# Shaping a nanobody against an IclR-type helix-turn-helix protein

The target is an HTH iclR-type domain-containing protein from Alphaproteobacteria, or possibly one domain of it. The site spans several helical stretches and neighbouring loops, one of which carries a pair of prolines.

Target sequence: MRDILRSVLLSTARSGRTLTYAELAKQLALQPPHTIHRAGLLLEDLMRDQEAKAEPQLASFVVSRARAGLPTPGFFMLMRELGLYDGPDMGTEARELVEDERARCAQWI

Starting nanobody: EVQLVESGGGVVQPGGSLRLSCAASGFTISDYHMYWYRQAAGIERELIASILNDGSTNYADSVKGRFTISRDNSENTMYLQMNSLRAEDTGLYYCVKEDLSEDFGHEPEDVWGQGTLVTVSS

Predicted structure:
């Protein structure tokens, strides 16, 4: 499952687009119930794996429409837990983190 | 305030039919993933049918071909048509609204109805 998740996100990153959490769950072919939550848990697992390997965070390409295209608060909470960010979940600083991380992924691909 | 009220349960003979209803209030059912679960005595709750916000449906193998999930958005009501009932279909049937929260830092907080009892006996 982690390999499929990486593949979907690498493809997303190469296209220059983002995915919502619901779209990600669909592309992973997750079956009910709680497909959005389970997609989020898979992202959390990937984020920890990528931090351990010093890789940039592909999860930065997964966004919430309700948050003006920013990732969910859980993304920022985990980035803080991992020592990769110490700022808020919204606003200019949060948007810069996400844009910077996406740029790092583009260089790393 | 979100509420789900199931109805339509009862006693039926094997081979019979029942139609369960789930009246929803406090939200629009077509915006959410909605489920029917059942629980027989001594067994974990089983997801038996789903209708997603995009209208797609899915069924457990144990009920496929016999049960049909549907909704009437104008009545804000979900249904479960149960045909060819068997003794093993006996149980408490729950209507469930999935918590679609994208925040993976929290467990989903689904809303459950109180359940309606279906008894299949000769």
């Amino acid at each position: 499952m982690r390999d499929i998740l990486r593949s979907v996100l690498l493809s997303t990153a190469r296209s220059g687009r983002t995915l919502t959490y619901a779209e990600l769950a669909k592309q992973l072919a997750l079956q009910p119930p709680h497909t959005i939550h389970r997609a989020g848990l898979l992202l959390e697992d990937l984020m920890r794996d990528q931090e351990a390997k010093a890789e940039p965070q592909l999860a930065s390409f997964v966004v919430s429409r309700a948050r003006a295209g920013l990732p969910t608060p859980g993304f920022f909470m985990l980035m803080r837990e991992l020592g990769l960010y110490d700022g808020p979940d919204m606003g200019t600083e949060a948007r810069e983190l996400v844009e910077d991380e996406r740029a790092r992924c583009a260089q790393w691909i | 305030e979100v509420q789900l009220v199931e109805s339509g349960g009862g006693v039926v003979q094997p081979g019979g039919s029942l139609r369960l209803s789930c009246a929803a209030s406090g939200f629009t059912i077509s915006d959410y993933h909605m489920y029917w679960y059942r629980q027989a005595a001594g067994i974990e709750r089983e997801l038996i049918a789903s209708i997603l916000n995009d209208g797609s449906t899915n069924y457990a193998d144990s009920v496929k071909g016999r049960f049909t999930i549907s909704r009437d958005n104008s009545e804000n009501t979900m249904y479960l048509q149960m045909n060819s009932l068997r003794a093993e279909d006996t149980g408490l049937y729950y209507c469930v609204k999935e918590d679609l929260s994208e925040d993976f830092g929290h467990e989903p907080e689904d809303v459950w109805g109180q359940g309606t009892l279906v008894t299949v006996s000769s």

Every structure here is a computed model, and every binding outcome is a prediction from those models, not a measurement. Residues are numbered sequentially along each chain, without an antibody scheme.

At the start, the binder's Tyr35 and Leu47 lie against target Pro32 and Pro33, while its CDR3 loop reaches from target His34 and Ile36 across to Glu44 and Gly74. Each step alters the working design, meaning the best one so far.

## D103F/G105F/E107P

What does D103F/G105F/E107P do to predicted binding? It lowers it, so we keep the starting design.

In CDR3, Asp103 only grazes target Thr72 and Gly74, whereas Phe103 rests on Pro73. Phe105 reaches target Glu44, Gly74, Met77 and Leu78, where glycine has no lasting contact, and position 107 stays peripheral. Binder Glu102 gains a backbone hydrogen bond to target Thr72, but binder Phe104 loses Glu44. Added contacts need not help, though we cannot single out a culprit here.

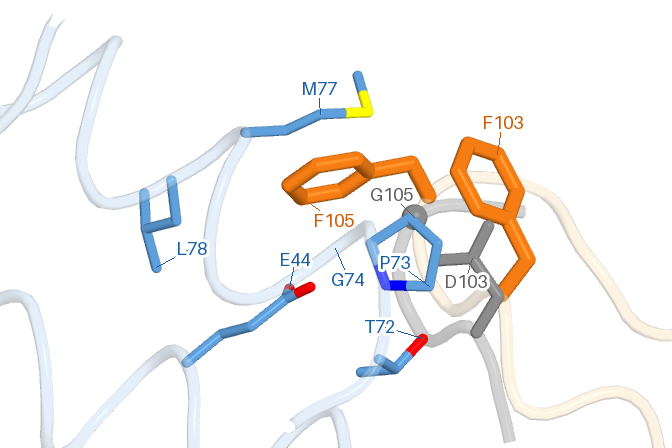
D103F and G105F near target Glu44, Pro73, Met77 and Leu78, with old side chains gray, new ones orange and target residues blue. These views use one predicted model apiece and draw its polar contacts as dashes; a bond that most other predictions lack is treated as absent in the text.

## S101Y

Does S101Y make a weaker binder? Yes, a far weaker one by prediction, and we drop it.

Ser101 in CDR3 just brushes target Ile36. With tyrosine there, the binder cannot be placed reliably. The ring may be hard to accommodate in this version of the loop, but we have no contacts to confirm that.

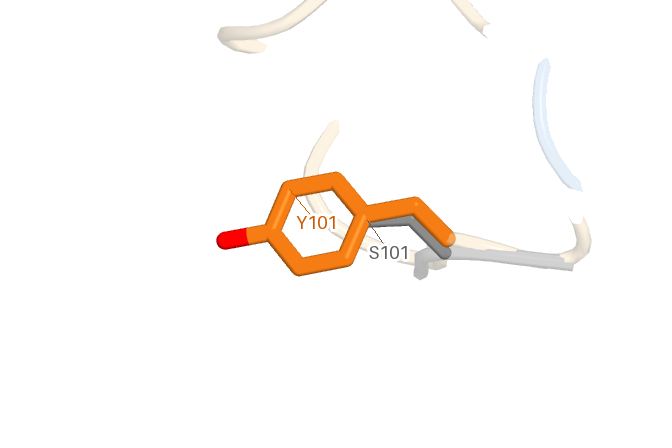
S101Y, with no target residue near enough to draw.

## E102T

True or false: E102T boosts affinity? False; predicted affinity falls steeply, and Glu102 stays.

This CDR3 glutamate lies against target Tyr21, Ile36 and Ser64 and hydrogen-bonds to the serine. The threonine variant has no dependable binding position. Short and branched, threonine probably cannot span the same distance.

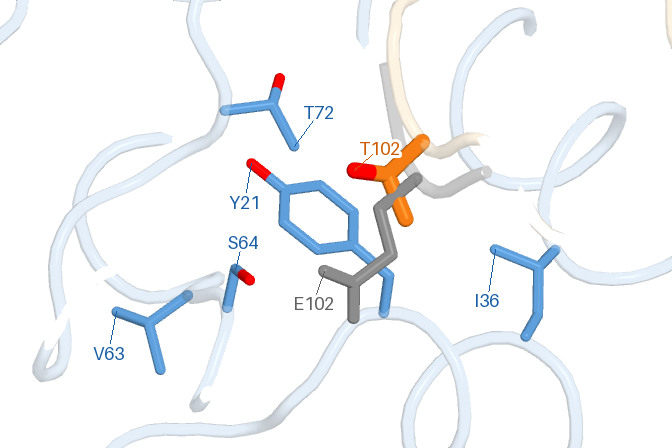
E102T beside target Tyr21, Ile36, Ser64 and Thr72.

## E98F

What is the effect of E98F on binding? Strongly negative in the model, so the working design stands.

Glu98 in CDR3 sits against target His34 and hydrogen-bonds to its backbone. Phenylalanine cannot make that bond and adds a rigid ring. Either change might explain why no convincing complex emerges.

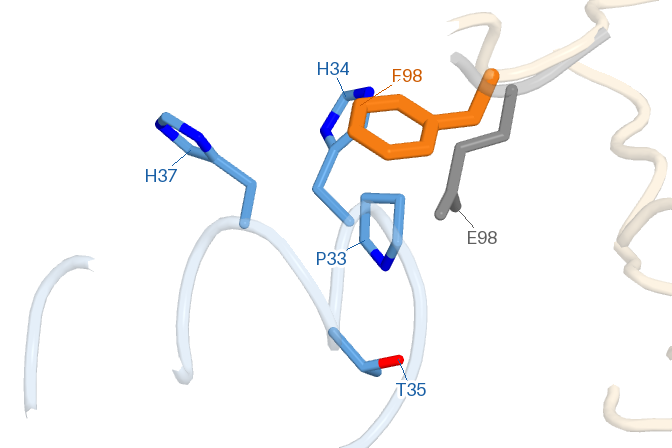
E98F laid onto the earlier design's pose, near target Pro33, His34, Thr35 and His37.

## E98L

Might E98L weaken the binder? Yes, predicted binding is much weaker, and we discard it.

Again the binder's placement is uncertain. Leucine is smaller than phenylalanine, so ring bulk alone is an unlikely explanation. The shared loss of polarity suggests that the spot beside target His34 prefers a polar, perhaps acidic, partner.

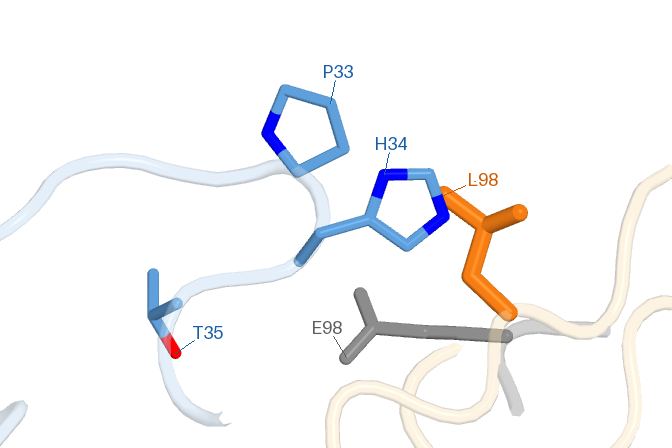
E98L laid onto the earlier design's pose, near target Pro33, His34 and Thr35.

## N58Y

Is it true that N58Y raises affinity? It is; predicted affinity goes up, and the swap enters the working design.

Asn58 in CDR2 hydrogen-bonds to target Gln31. Tyrosine gives up that bond and settles against Gln31 and Pro32. Aromatic rings pair well with proline, and that packing plausibly outweighs a hydrogen bond for which water can compete.

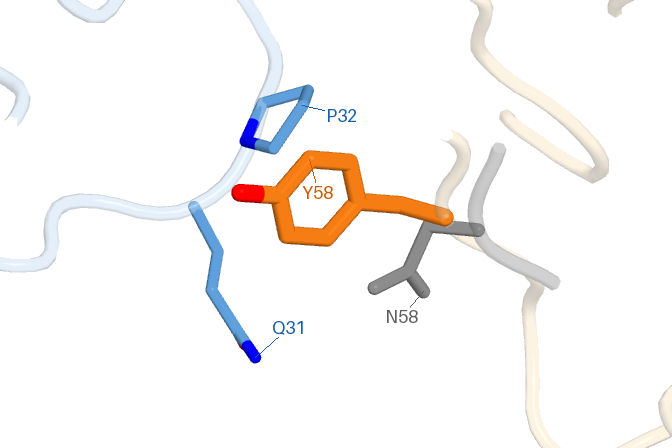
N58Y beside target Gln31 and Pro32.

## F104M

What is the predicted effect of F104M? Negative, so we retain Phe104.

Either side chain at this CDR3 position covers target Gly40, Glu44, Gly74 and Phe75. With methionine, however, binder Asp103 loses its hydrogen bond to the Gly74 backbone. Glycines leave a helix surface open, and a flat ring may fill that space and steady the loop better than a flexible chain.

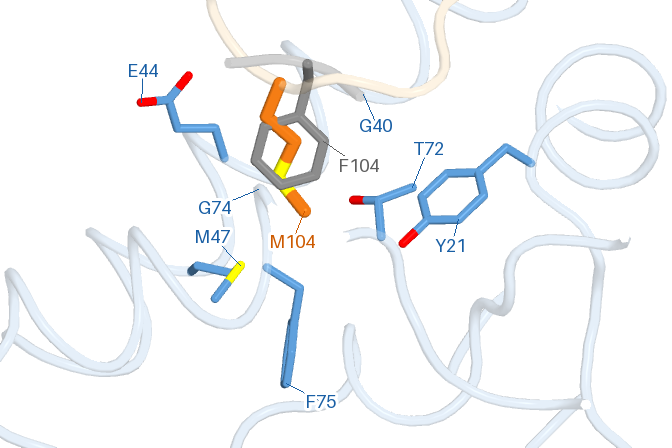
F104M among target Gly40, Glu44, Gly74 and Phe75.

## S101E/E102D/D103K

Would you expect S101E/E102D/D103K to weaken binding? The prediction is that it does, greatly, and we keep none of it.

Glu101 loses serine's faint touch on target Ile36. Asp102 leaves Tyr21, Ile36 and Ser64 and merely skims Pro73. Lys103 trades the Gly74 backbone bond for contact with Ile36 and His37.

Elsewhere, binder His33, Ser56 and Phe104 pick up target Ile36, Lys26 and Leu78 respectively, while binder Tyr35 loses Pro32. Shortening residue 102 is a reasonable suspect, but the swaps are not separated.

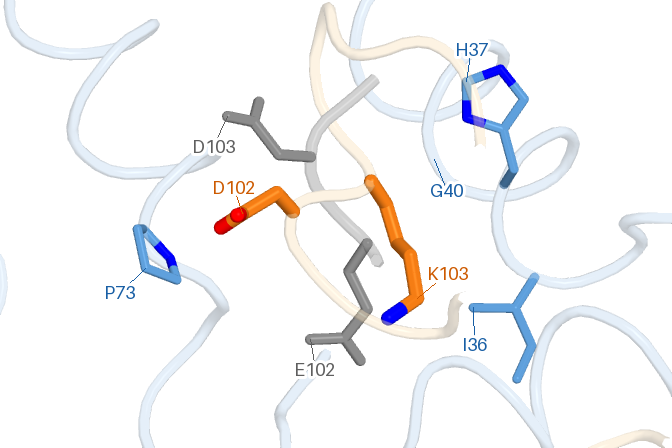
E102D and D103K, with the old binder laid onto the new pose, near target Ile36, His37, Gly40 and Pro73.

## E102M

True or false: E102M improves affinity? False; computed affinity drops sharply, and the working design is unchanged.

Methionine still reaches target Tyr21 and Ile36 and adds Thr72, but loses Ser64 and its hydrogen bond. Binder His33 and Ser56 again gain Ile36 and Lys26, and Phe104 exchanges target Glu44 for Tyr21. Binder Tyr35 releases Pro32, and Asp103 its bond to Gly74. Taken with threonine and aspartate, this suggests that position 102 needs both length and a polar tip.

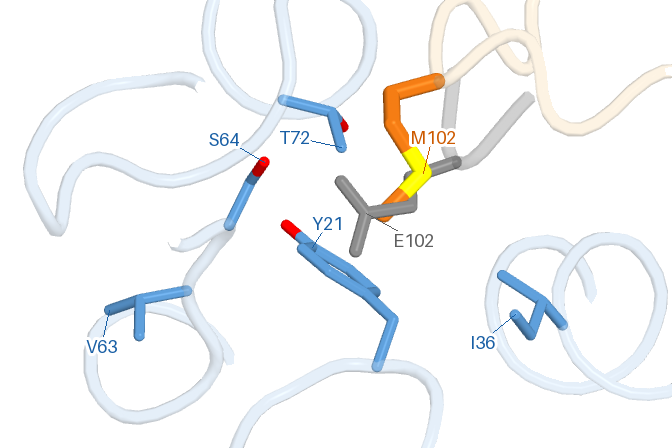
E102M beside target Tyr21, Ile36, Ser64 and Thr72.

## E107P

How does E107P affect binding? The modelled effect is about neutral, so Glu107 remains.

Glutamate and proline alike only skirt target His37. This CDR3 position seems to contribute little, since it tolerates both losing a charge and stiffening its backbone.

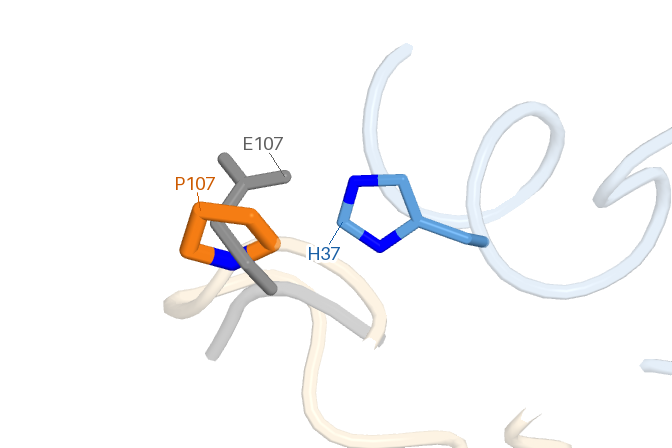
E107P near target His37.

## E98D

Can you tell me whether E98D makes the binder weaker? It is predicted to be stronger, in fact, and we carry it forward.

Aspartate stays against target His34, although without the backbone hydrogen bond. Binder Leu100 gains contact with target Ile36, while Tyr35 loses Pro32. That hydrogen bond therefore looks dispensable. What distinguishes aspartate and glutamate from leucine and phenylalanine is the acidic group, and the shorter acid may let CDR3 seat more comfortably.

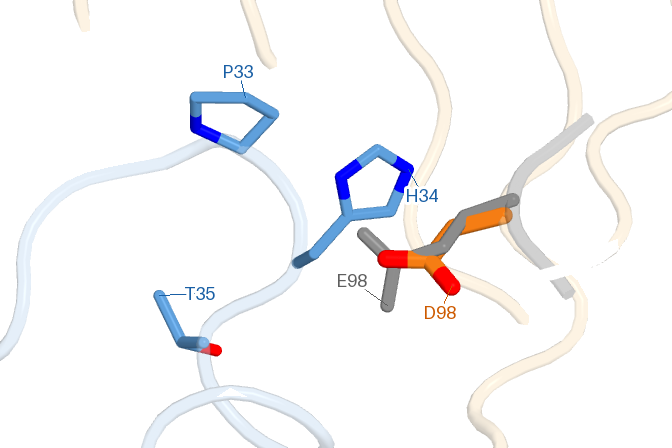
E98D beside target Pro33, His34 and Thr35.

## M34T

Is it true that M34T lifts affinity? No, predicted affinity stays about level, and we leave Met34 in place.

Neither residue at this CDR1 position holds a contact with the target, and the position usually faces the nanobody's core. Binder Phe104 gains target Phe75, to no evident benefit.

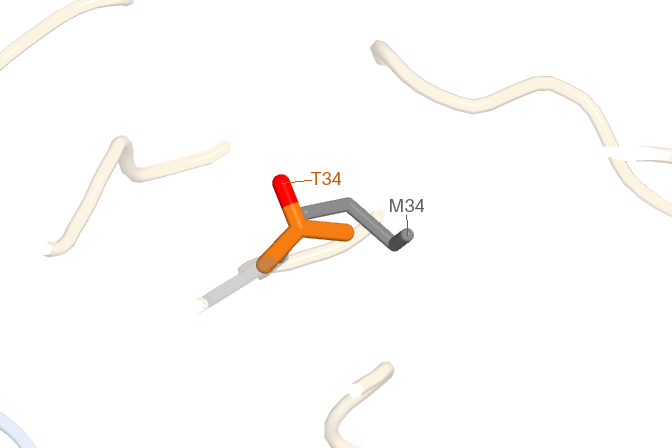
M34T, with no target residue close enough to show.

## G105F

What is the effect of G105F? Neutral, as predicted, so it is not adopted.

Gly105 in CDR3 hardly meets target Met77, while phenylalanine lies across Gly74, Met77 and Leu78. Binder Phe104 also gains target Met47 and Phe75. The contacts do not explain why this brings no clear gain. With G105F and E107P each neutral alone, suspicion for the first step falls on D103F, although the working design has since changed.

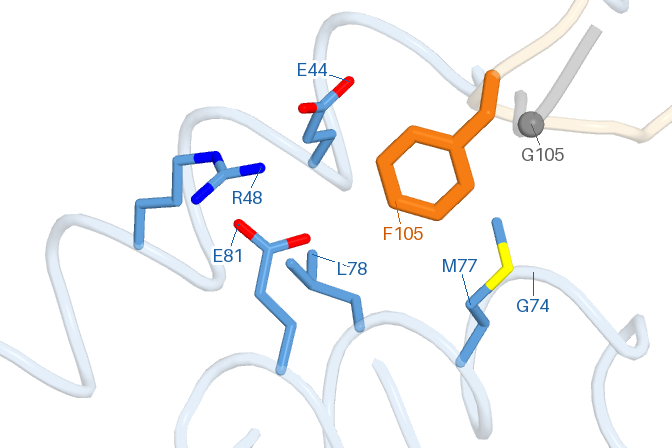
G105F near target Glu44, Gly74, Met77 and Leu78.

## H33D/Y35F/E107Q

Does H33D/Y35F/E107Q leave us with a weaker binder? Yes, far weaker in the model, and we set it aside.

In CDR1, His33 rests on target Ile36, whereas Asp33 only grazes Thr35. Phe35 contacts target Pro32 and Pro33 but, lacking tyrosine's hydroxyl, loses the hydrogen bond to the His34 backbone. Gln107 remains marginal. Binder Leu52 replaces Leu47 on target Pro32, and binder His106 gains a backbone hydrogen bond to His37. The CDR1 losses seem the likelier cause, though neither swap is tested alone.

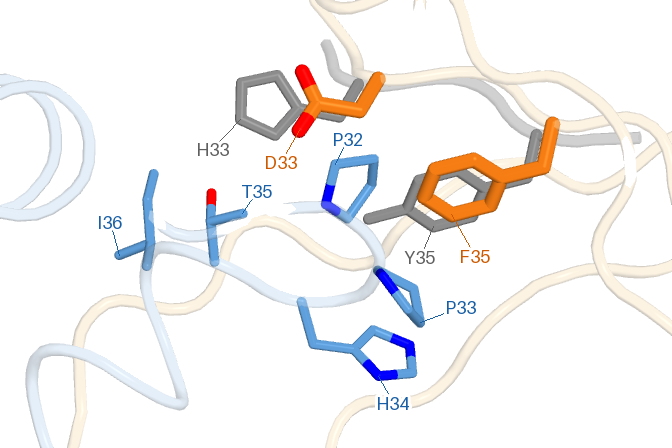
Y35F and H33D beside target Pro32, Pro33, His34, Thr35 and Ile36.

## Y58Q/L100R/F104L

True or false: Y58Q/L100R/F104L increases affinity? False; expected affinity plunges, and the working design holds.

Before the swaps, binder Tyr58 covers target Gln31 and Pro32, Leu100 meets Ile36, and Phe104 spans Gly40, Leu41, Glu44, Gly74 and Leu78. Afterwards there is no trustworthy arrangement to inspect. Removing the rings while putting a charge beside an isoleucine probably undermines the packing, but we cannot apportion the damage.

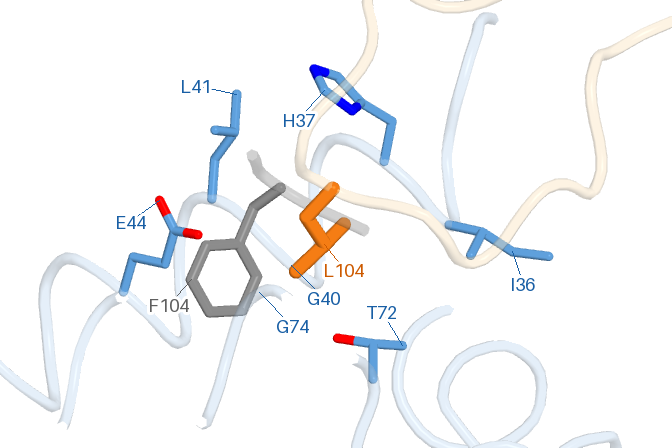
F104L among target Gly40, Leu41, Glu44 and Gly74.

## N53F/S101Y/H106R

What effect does N53F/S101Y/H106R have on binding? A positive one by prediction, and this becomes the working design.

Asn53 in CDR2 has no stable contact, but Phe53 reaches target Ala22, Ile36 and Arg65, whose hydrocarbon portions suit a ring. Tyr101 keeps the backbone-to-backbone hydrogen bond that Ser101 now makes with target His37, and also leans against that histidine. Arg106, like His106, scarcely reaches it. Binder Glu102 and Asp103 gain contact with target Thr72, Asp103 hydrogen-bonding to it, while Phe104 loses Gly40.

Remember that S101Y alone is strongly disfavoured in the starting design, so its effect appears to depend on its surroundings. The gain here belongs to the swaps as a group.

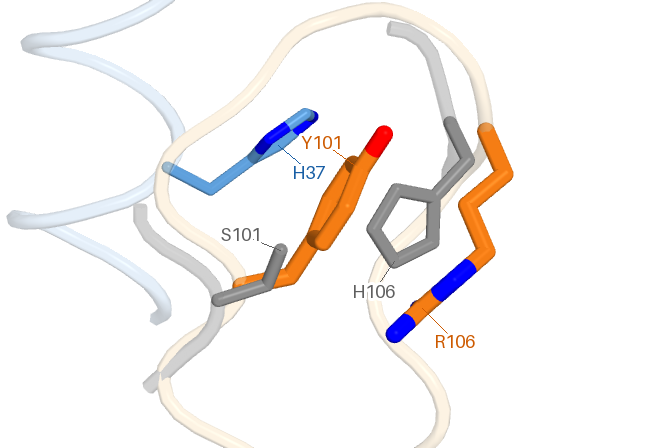
S101Y and H106R near target His37.

## What this target wants

The best design overall carries N53F/N58Y/E98D/S101Y/H106R. It is predicted to bind far better than the start, with a confidently modelled interface.

Final sequence: EVQLVESGGGVVQPGGSLRLSCAASGFTISDYHMYWYRQAAGIERELIASILFDGSTYYADSVKGRFTISRDNSENTMYLQMNSLRAEDTGLYYCVKDDLYEDFGREPEDVWGQGTLVTVSS

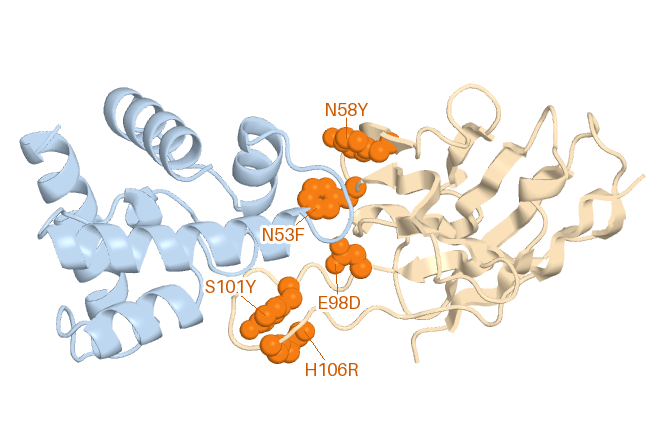
The whole final complex, with the target pale blue, the binder pale orange and side chains that differ from the start as orange spheres.

The predictions favour aromatic rings on the target's nonpolar surfaces: binder Tyr58 by the proline pair, alongside Tyr35 and Leu47, and Phe104 against the helices bearing Glu44 and Gly74. Binder His33, Phe53 and Leu100 gather around target Ile36, and Tyr101 meets His37, though Phe53 and Tyr101 are supported only in combination with Arg106.

They also favour acids of particular lengths: a short Asp98 beside target His34, and a long Glu102 reaching Ser64. In the final model, binder Asp110 hydrogen-bonds to His34, Asp103 bonds to Thr72 and the Gly74 backbone, and Asp54 forms a salt bridge with Lys26, although no step isolates these.

The models argue against hydrophobic residues at binder position 98, shorter or nonpolar ones at 102, giving up the ring at 104, and disturbing His33 and Tyr35 together. The single swaps at 34, 105 and 107 offer no predicted gain, even where they add contact.